The target is a minor tail protein from an unclassified Caudoviricetes virus.

Target sequence: MTIAAQKATELLDALHLNHLLDTRAAVYASIEDLRDHARHEVEVMLPTLKAEIKRIGAALEDARSRGLNHGDVIYDELVRAIREVNHARAHNRQRIKELAEDQAINKAALAELNREISYFEAESLLDEVEKIITYH

Starting nanobody, numbered sequentially along the chain: QVQLVESGGGLVRPGGSLRLSCAASGSIFRFLPMGWYRQAPGKQRELVARIYNGGSTYYADSVKGRFTISRDNAKNAVYLQMNSLKPEDTAVYYCNASGSQRGGYEYWGQGTQVTVSS

Structure prediction before any mutation:
Amino acid sequence: MTIAAQKATELLDALHLNHLLDTRAAVYASIEDLRDHARHEVEVMLPTLKAEIKRIGAALEDARSRGLNHGDVIYDELVRAIREVNHARAHNRQRIKELAEDQAINKAALAELNREISYFEAESLLDEVEKIITYH
Amino acid sequence: QVQLVESGGGLVRPGGSLRLSCAASGSIFRFLPMGWYRQAPGKQRELVARIYNGGSTYYADSVKGRFTISRDNAKNAVYLQMNSLKPEDTAVYYCNASGSQRGGYEYWGQGTQVTVSS
């Protein structure tokens, strides 16, 4: 093996490791983003939708106590509003589930990347040990 | 090395539809969230849509219900289906691969022009 060929191999190995390290940093950032999205759905959207259901439900009960029914504009608007909030609640639950599944996928990707990085670090250490043995 | 190549831009009338495509090359496509940004003349580049590794999506409020982002891992591609287009959607659209909106680690395509005009 020529000196030029050995230097080319070392450069390619260093570029590959840098790509792995950069990719790991990006996966870490994705995990943070997904956590923040999930926190928003759980801590902001979920309580907001629960409060909306309670408010609209109370207004609907009050309308019924006054004798309003289907065909009354106020009553029909309240029924539509509660349907809209229930659709939003279903979307909120599905989104929380999807974010959790995506988080798991990214944590698995992180584990895969960490194993590959550890392999390259172990090979570099073995190469250094062989140099020491060869020179002594 | 990731390279991103956009296609599918063009001229369309208001109310029309376009489908943008972004072909990704390189080994890290499966790990990175992908997205579309746009920049209109005289304006800052803004996020339009993002799709994460496992398929979770995010949309800017201005495009929710009209635009759909998707990814096809078999083709290493990301798509933006744009429906009910408006003149204010006129911009250069850029494909992006980034681990975080907070920046630092990003890949960008060259951009594709979308013009919505009578």

Every structure and every change in binding described here is a computed prediction, and none has been confirmed by measurement.

## Round 1: R30Y

Does R30Y do anything to predicted binding?

Result: Yes, it weakens it greatly. In the starting design, our first reference, Arg30 of CDR1 forms a salt bridge with the target's Glu112. With tyrosine there, the nanobody has no reliable modelled placement. Either the lost charge or the bulky ring could be responsible. The reference stands.

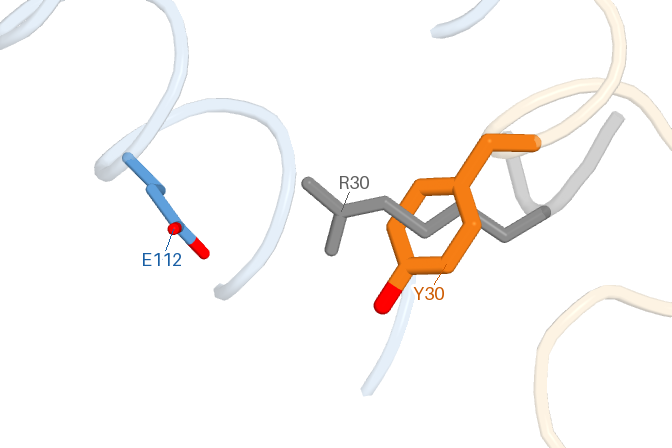
R30Y beside the target's Glu112, with the old side chain gray, the new one orange and target residues blue. Each close-up shows one of several predicted models, with close polar atoms joined by dashes; the discussion ignores those that don't recur across predictions.

## Round 2: R30K

Before R30K goes on an order sheet, does it hurt predicted binding?

Result: No, it is essentially neutral. Lysine keeps the positive charge but only grazes the target's Glu112. The salt bridge therefore seems dispensable, and tyrosine's problem may have been its shape or lack of charge. The reference keeps Arg30.

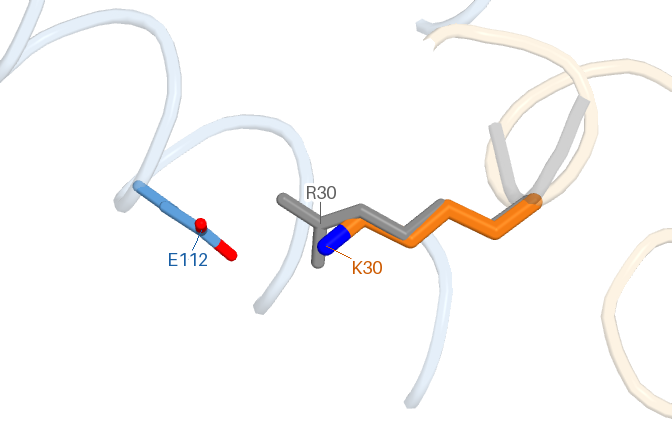
R30K with the target's Glu112.

## Round 3: F31A

Is the F31A variant worth pursuing for binding?

Result: No, it is predicted to bind worse. Phe31 of CDR1 rests against the target's Thr23, Val27, Ala109 and Leu113, a largely nonpolar patch. Alanine's methyl group is probably too small to cover it, and no dependable pose emerges. The replacement is dropped.

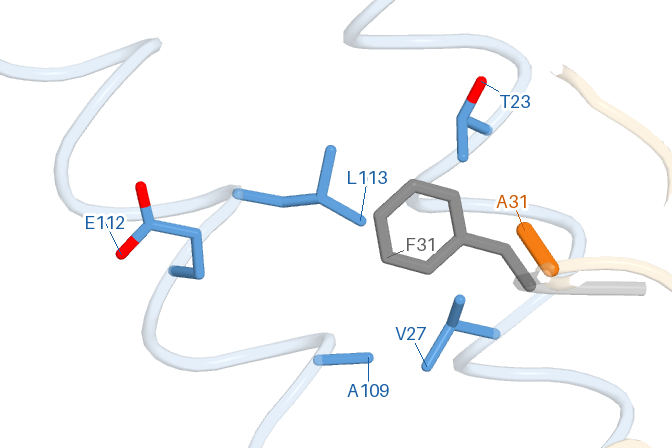
F31A with the target's Thr23, Val27, Ala109, Glu112 and Leu113.

## Round 4: I28V and F31Y

Good or bad for predicted binding: I28V with F31Y?

Result: Good. In CDR1, Val28 keeps isoleucine's contact with the target's Thr23 and adds His19. Tyr31 gives up the target's Val27 but holds Thr23, Ala109 and Leu113, and now lies against Glu112 and hydrogen bonds to it. A ring with a hydroxyl plausibly suits a nonpolar patch with an acidic edge. The binder's Tyr58 also gains contact with the target's His37. Neither replacement can take sole credit, and both enter the new reference.

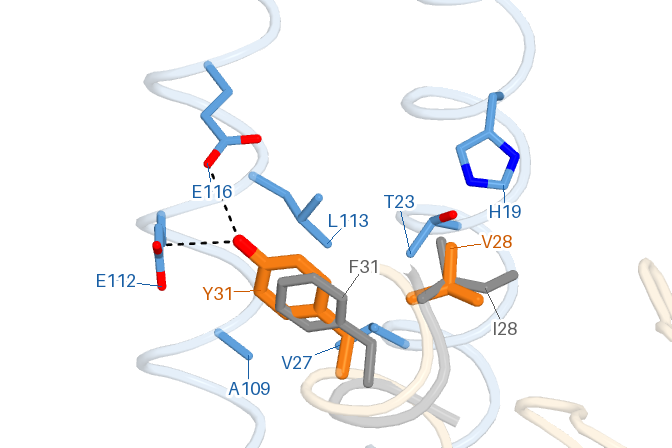
F31Y and I28V with the target's His19, Thr23, Val27, Ala109, Glu112, Leu113 and Glu116.

## Round 5: Y31F, N53P and G99A

Would you expect Y31F, N53P and G99A together to weaken or strengthen the binder's grip?

Result: They weaken the predicted grip severely, leaving no trustworthy pose. Y31F removes the hydroxyl that bonds to the target's Glu112, although phenylalanine was workable at the start. Asn53 of CDR2 and Gly99 of CDR3 only brush the target, so proline's rigidity or the loss of glycine's flexibility may disturb their loops. The causes cannot be separated, and none of the replacements is kept.

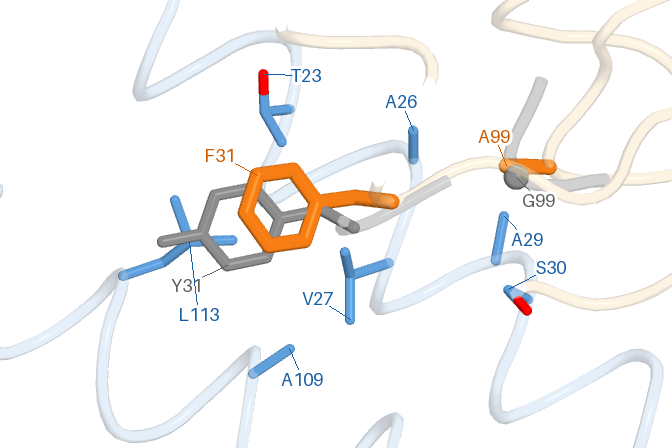
Y31F and G99A with the target's Thr23, Ala26, Val27, Ala29, Ser30, Ala109 and Leu113.

## Round 6: R30K, N53A and S100R

Does combining R30K, N53A and S100R weaken predicted binding?

Result: No, it strengthens it. The replaced residues' own contacts hardly explain why. Lys30 gives up the salt bridge to the target's Glu112, Ala53 only skims its Asp102 and Asn106, and Arg100 in CDR3 skims its Ala29 and Glu32, where serine skimmed Ala29.

Elsewhere, the binder's Pro33 settles against the target's Ala26, and its Tyr107 gains a hydrogen bond to the target's Asp22, so the benefit may be indirect. All three replacements join the reference.

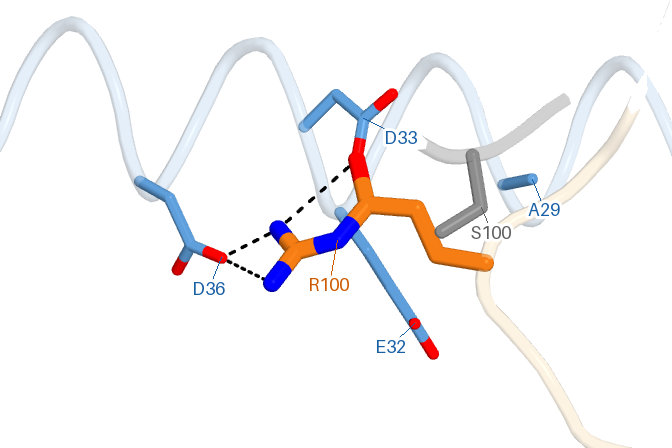
S100R with the target's Ala29, Glu32, Asp33 and Asp36, the old binder laid onto the new pose.

## Round 7: P33V and Y105K

Do P33V and Y105K have any effect on predicted binding?

Result: Yes, they weaken it sharply. In CDR1, Val33 meets the target's Ser30, whereas proline met Ala26. In CDR3, Lys105 lies against the target's Asp22 as tyrosine did, with no salt bridge despite the opposite charges. The binder also loses Leu32's contact with Thr23 and Tyr107's hydrogen bond to Asp22 on the target. The proline or the aromatic ring may help position these neighbors, and the reference keeps both.

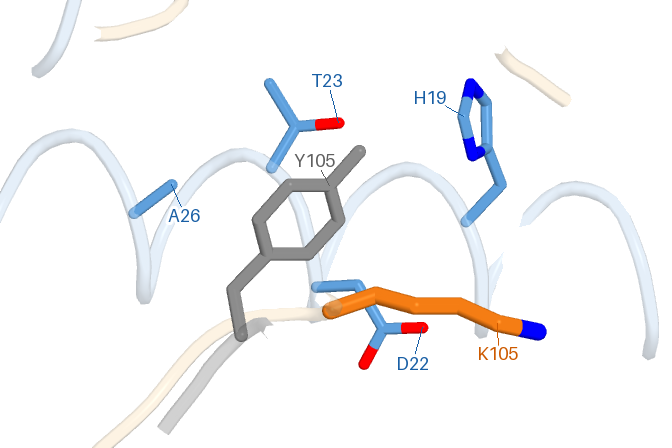
Y105K with the target's His19, Asp22, Thr23 and Ala26.

## Round 8: V28D, Y31R and Y52S

Before anyone orders V28D with Y31R and Y52S, is binding expected to suffer?

Result: Yes, badly, and the model finds no convincing pose. Val28 and Tyr31 both trade nonpolar packing surface for charge. Tyr52 of CDR2 lies along the target's Ser30, Asp33, Leu34 and His37 and hydrogen bonds to Asp33 and His37, a reach that serine is unlikely to match. Any of these losses could matter, and all three replacements are discarded.

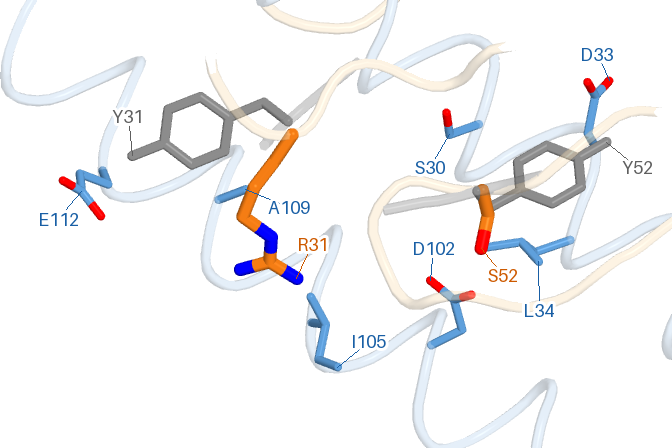
Y31R and Y52S laid onto the earlier design's pose, with the target's Ser30, Asp33, Leu34, Asp102, Ile105, Ala109 and Glu112.

## Round 9: G54A and Q101G

Is G54A with Q101G worth taking further?

Result: No, predicted binding is far worse, with no settled placement. Gly54 of CDR2 hydrogen bonds through its backbone to the target's Asp102, while Gln101 of CDR3 has no lasting contact. That makes G54A the likelier cause, since even a methyl group could crowd a close backbone approach, but the pair does not prove it. The reference is unchanged.

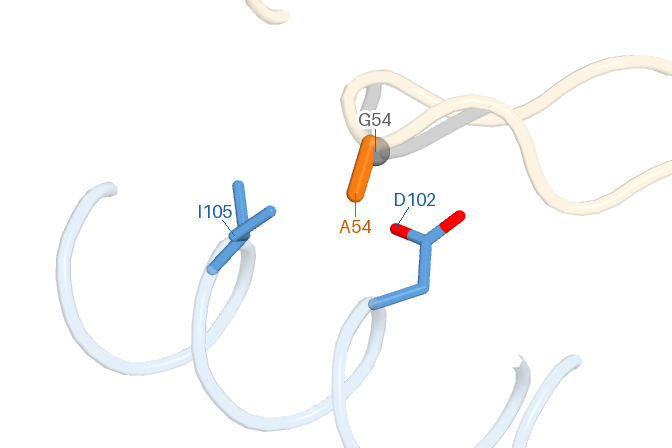
G54A laid onto the earlier design's pose, with the target's Asp102 and Ile105.

## Round 10: L32H, G55R and Q101Y

Good or bad for modelled binding: L32H, G55R and Q101Y?

Result: Bad, by a wide margin. His32 keeps leucine's contact with the target's Thr23 and adds Ala26. Arg55 keeps glycine's backbone bond to the target's Asp102, leans on its Glu98 and forms a salt bridge with its Glu101. The binder's Tyr101 reaches the target's Ala29.

However, the binder's Tyr31 loses its hydrogen bond to the target's Glu112, and Gly54 loses its bond to Asp102. The new contacts apparently fail to make up for these, and the reference stays.

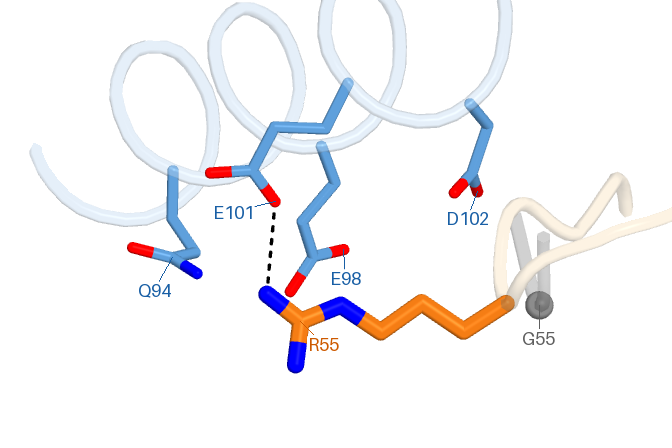
G55R with the target's Gln94, Glu98, Glu101 and Asp102.

## Round 11: G54S and Q101K

Do G54S and Q101K tighten or loosen the predicted hold on the target?

Result: They loosen it greatly, and the pose becomes uncertain. Serine offers a hydroxyl, but like alanine it adds bulk where the binder's backbone meets the target's Asp102. Gln101 has no steady contact to lose, though an effect of lysine on CDR3 cannot be excluded. Neither replacement is carried forward.

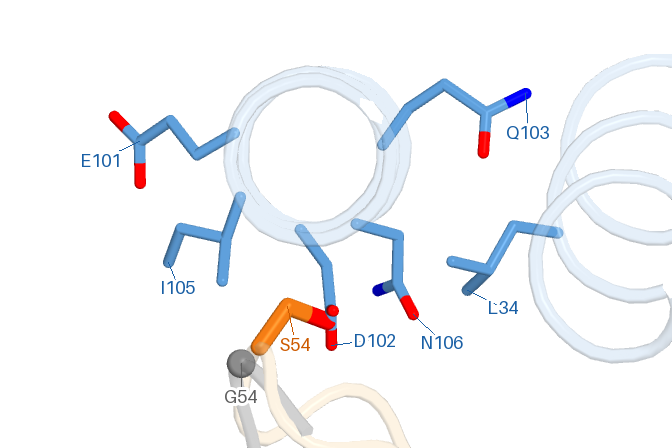
G54S laid onto the earlier design's pose, with the target's Leu34, Glu101, Asp102, Gln103, Ile105 and Asn106.

## Round 12: G54Y

Does G54Y weaken predicted binding?

Result: Yes, drastically. The nanobody adopts a different pose, in which Tyr54 lies against the target's Glu112 and Glu116 and hydrogen bonds to its Arg115, with the backbone bond to Asp102 gone. This replacement comes alone, so it shows that changing position 54 is enough to do the damage. The original arrangement probably needs glycine's small size or backbone freedom. Gly54 stays.

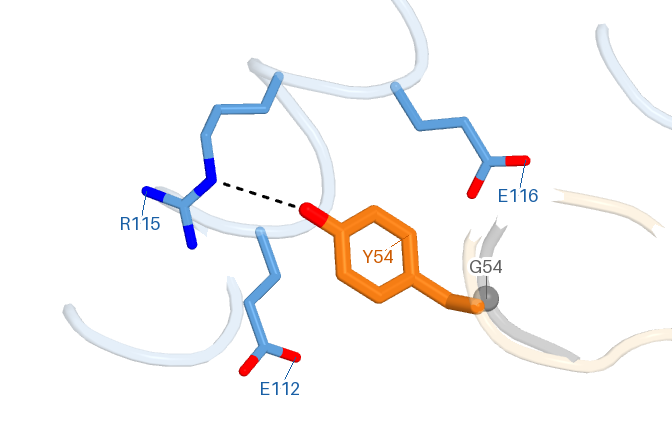
G54Y with the target's Glu112, Arg115 and Glu116, the old binder laid onto the new pose.

## Round 13: V28L

Does V28L make any difference to predicted binding?

Result: Yes, it strengthens it. Leu28 retains valine's contacts with the target's His19 and Thr23 and extends to Leu20. The starting isoleucine is the same size yet met only Thr23, so leucine's branching farther from the backbone probably lets it cover this patch better. The variant becomes the reference.

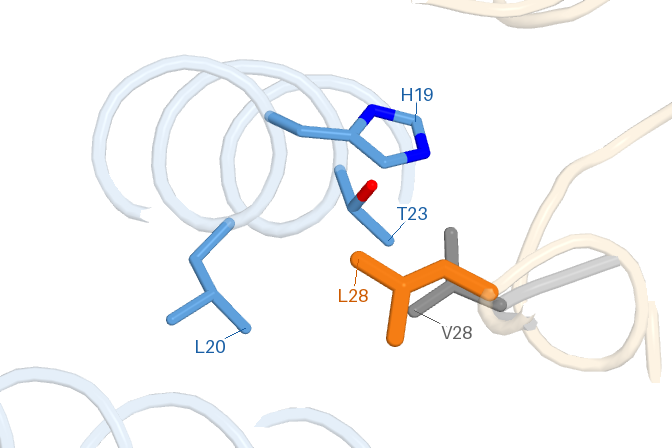
V28L with the target's His19, Leu20 and Thr23.

## Round 14: L28H, Y52K and A53T

Before we order L28H with Y52K and A53T, do they harm predicted binding?

Result: Yes, heavily, and no credible pose remains. His28 puts a polar ring where leucine met the target's His19, Leu20 and Thr23. Lys52 could in principle pair with the target's Asp33, but lacks tyrosine's flat face for Leu34 and His37. Thr53 adds a branched side chain beside Gly54. The blame cannot be divided, and the reference holds.

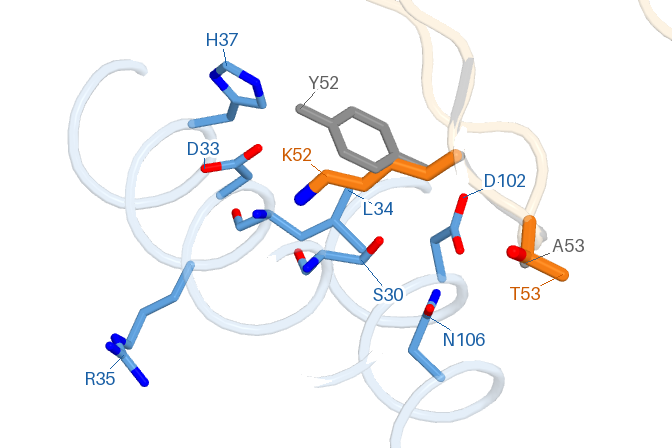
Y52K and A53T laid onto the earlier design's pose, with the target's Ser30, Asp33, Leu34, Arg35, His37, Asp102 and Asn106.

## Round 15: G54M and G99S

Does the variant with G54M and G99S deserve pursuing?

Result: No, it is predicted to bind far worse and cannot be placed reliably. Methionine, though flexible, again puts a side chain where Gly54 bonds to the target's Asp102, consistent with the alanine, serine and tyrosine variants. Gly99 only grazes the target's Ala26, and serine's share of the loss is unknown. Both glycines remain.

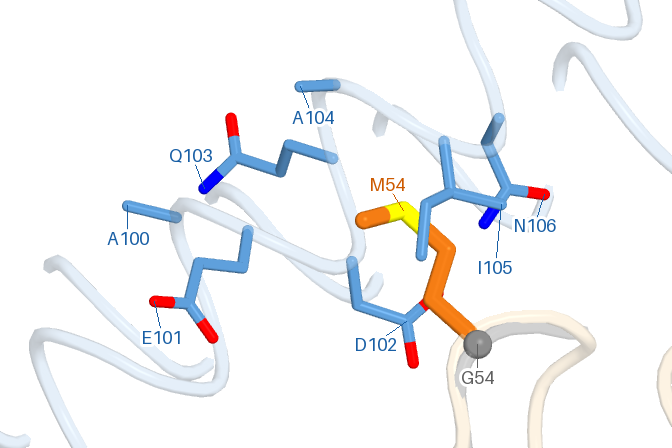
G54M laid onto the earlier design's pose, with the target's Ala100, Glu101, Asp102, Gln103, Ala104, Ile105 and Asn106.

## What the predictions favor

The best design is the reference from round 13, carrying I28L, R30K, F31Y, N53A and S100R. It is predicted to bind far better than the start, with a confidently modelled interface.

Final sequence: QVQLVESGGGLVRPGGSLRLSCAASGSLFKYLPMGWYRQAPGKQRELVARIYAGGSTYYADSVKGRFTISRDNAKNAVYLQMNSLKPEDTAVYYCNASGRQRGGYEYWGQGTQVTVSS

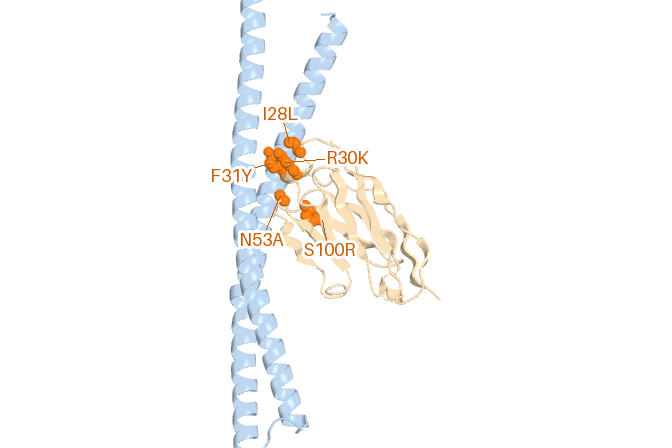
The whole final complex, with the target pale blue, the binder pale orange and side chains that differ from the start as orange spheres.

In CDR1, the predictions favor leucine at position 28 against the target's His19, Leu20 and Thr23, and an aromatic ring at 31 against its Thr23, Ala109 and Leu113, with tyrosine also bonding to Glu112. The binder's Leu32 and Pro33 extend this packing. Position 30 accepts arginine or lysine.

In and around CDR2, they favor Tyr52 against the target's Asp33, Leu34 and His37, flanked by the binder's Arg50 in a salt bridge to Asp33 and Tyr58 against His37. The backbone of Gly54, Gly55 and Ser56 holds the target's Asp102, and that of Thr57 bonds to its Arg95. In CDR3, Arg102 pairs with the target's Glu32, while Tyr105 and Tyr107 engage its Asp22.

The predictions argue most clearly against a side chain at 54, tyrosine at 30 and alanine at 31. Polar or charged replacements at 28 and 52, and arginine at 31, also fare poorly, though only in combinations. Overall, the models favor better-fitting packing that leaves the hydrogen bonds to the target's Asp102 and Glu112 intact.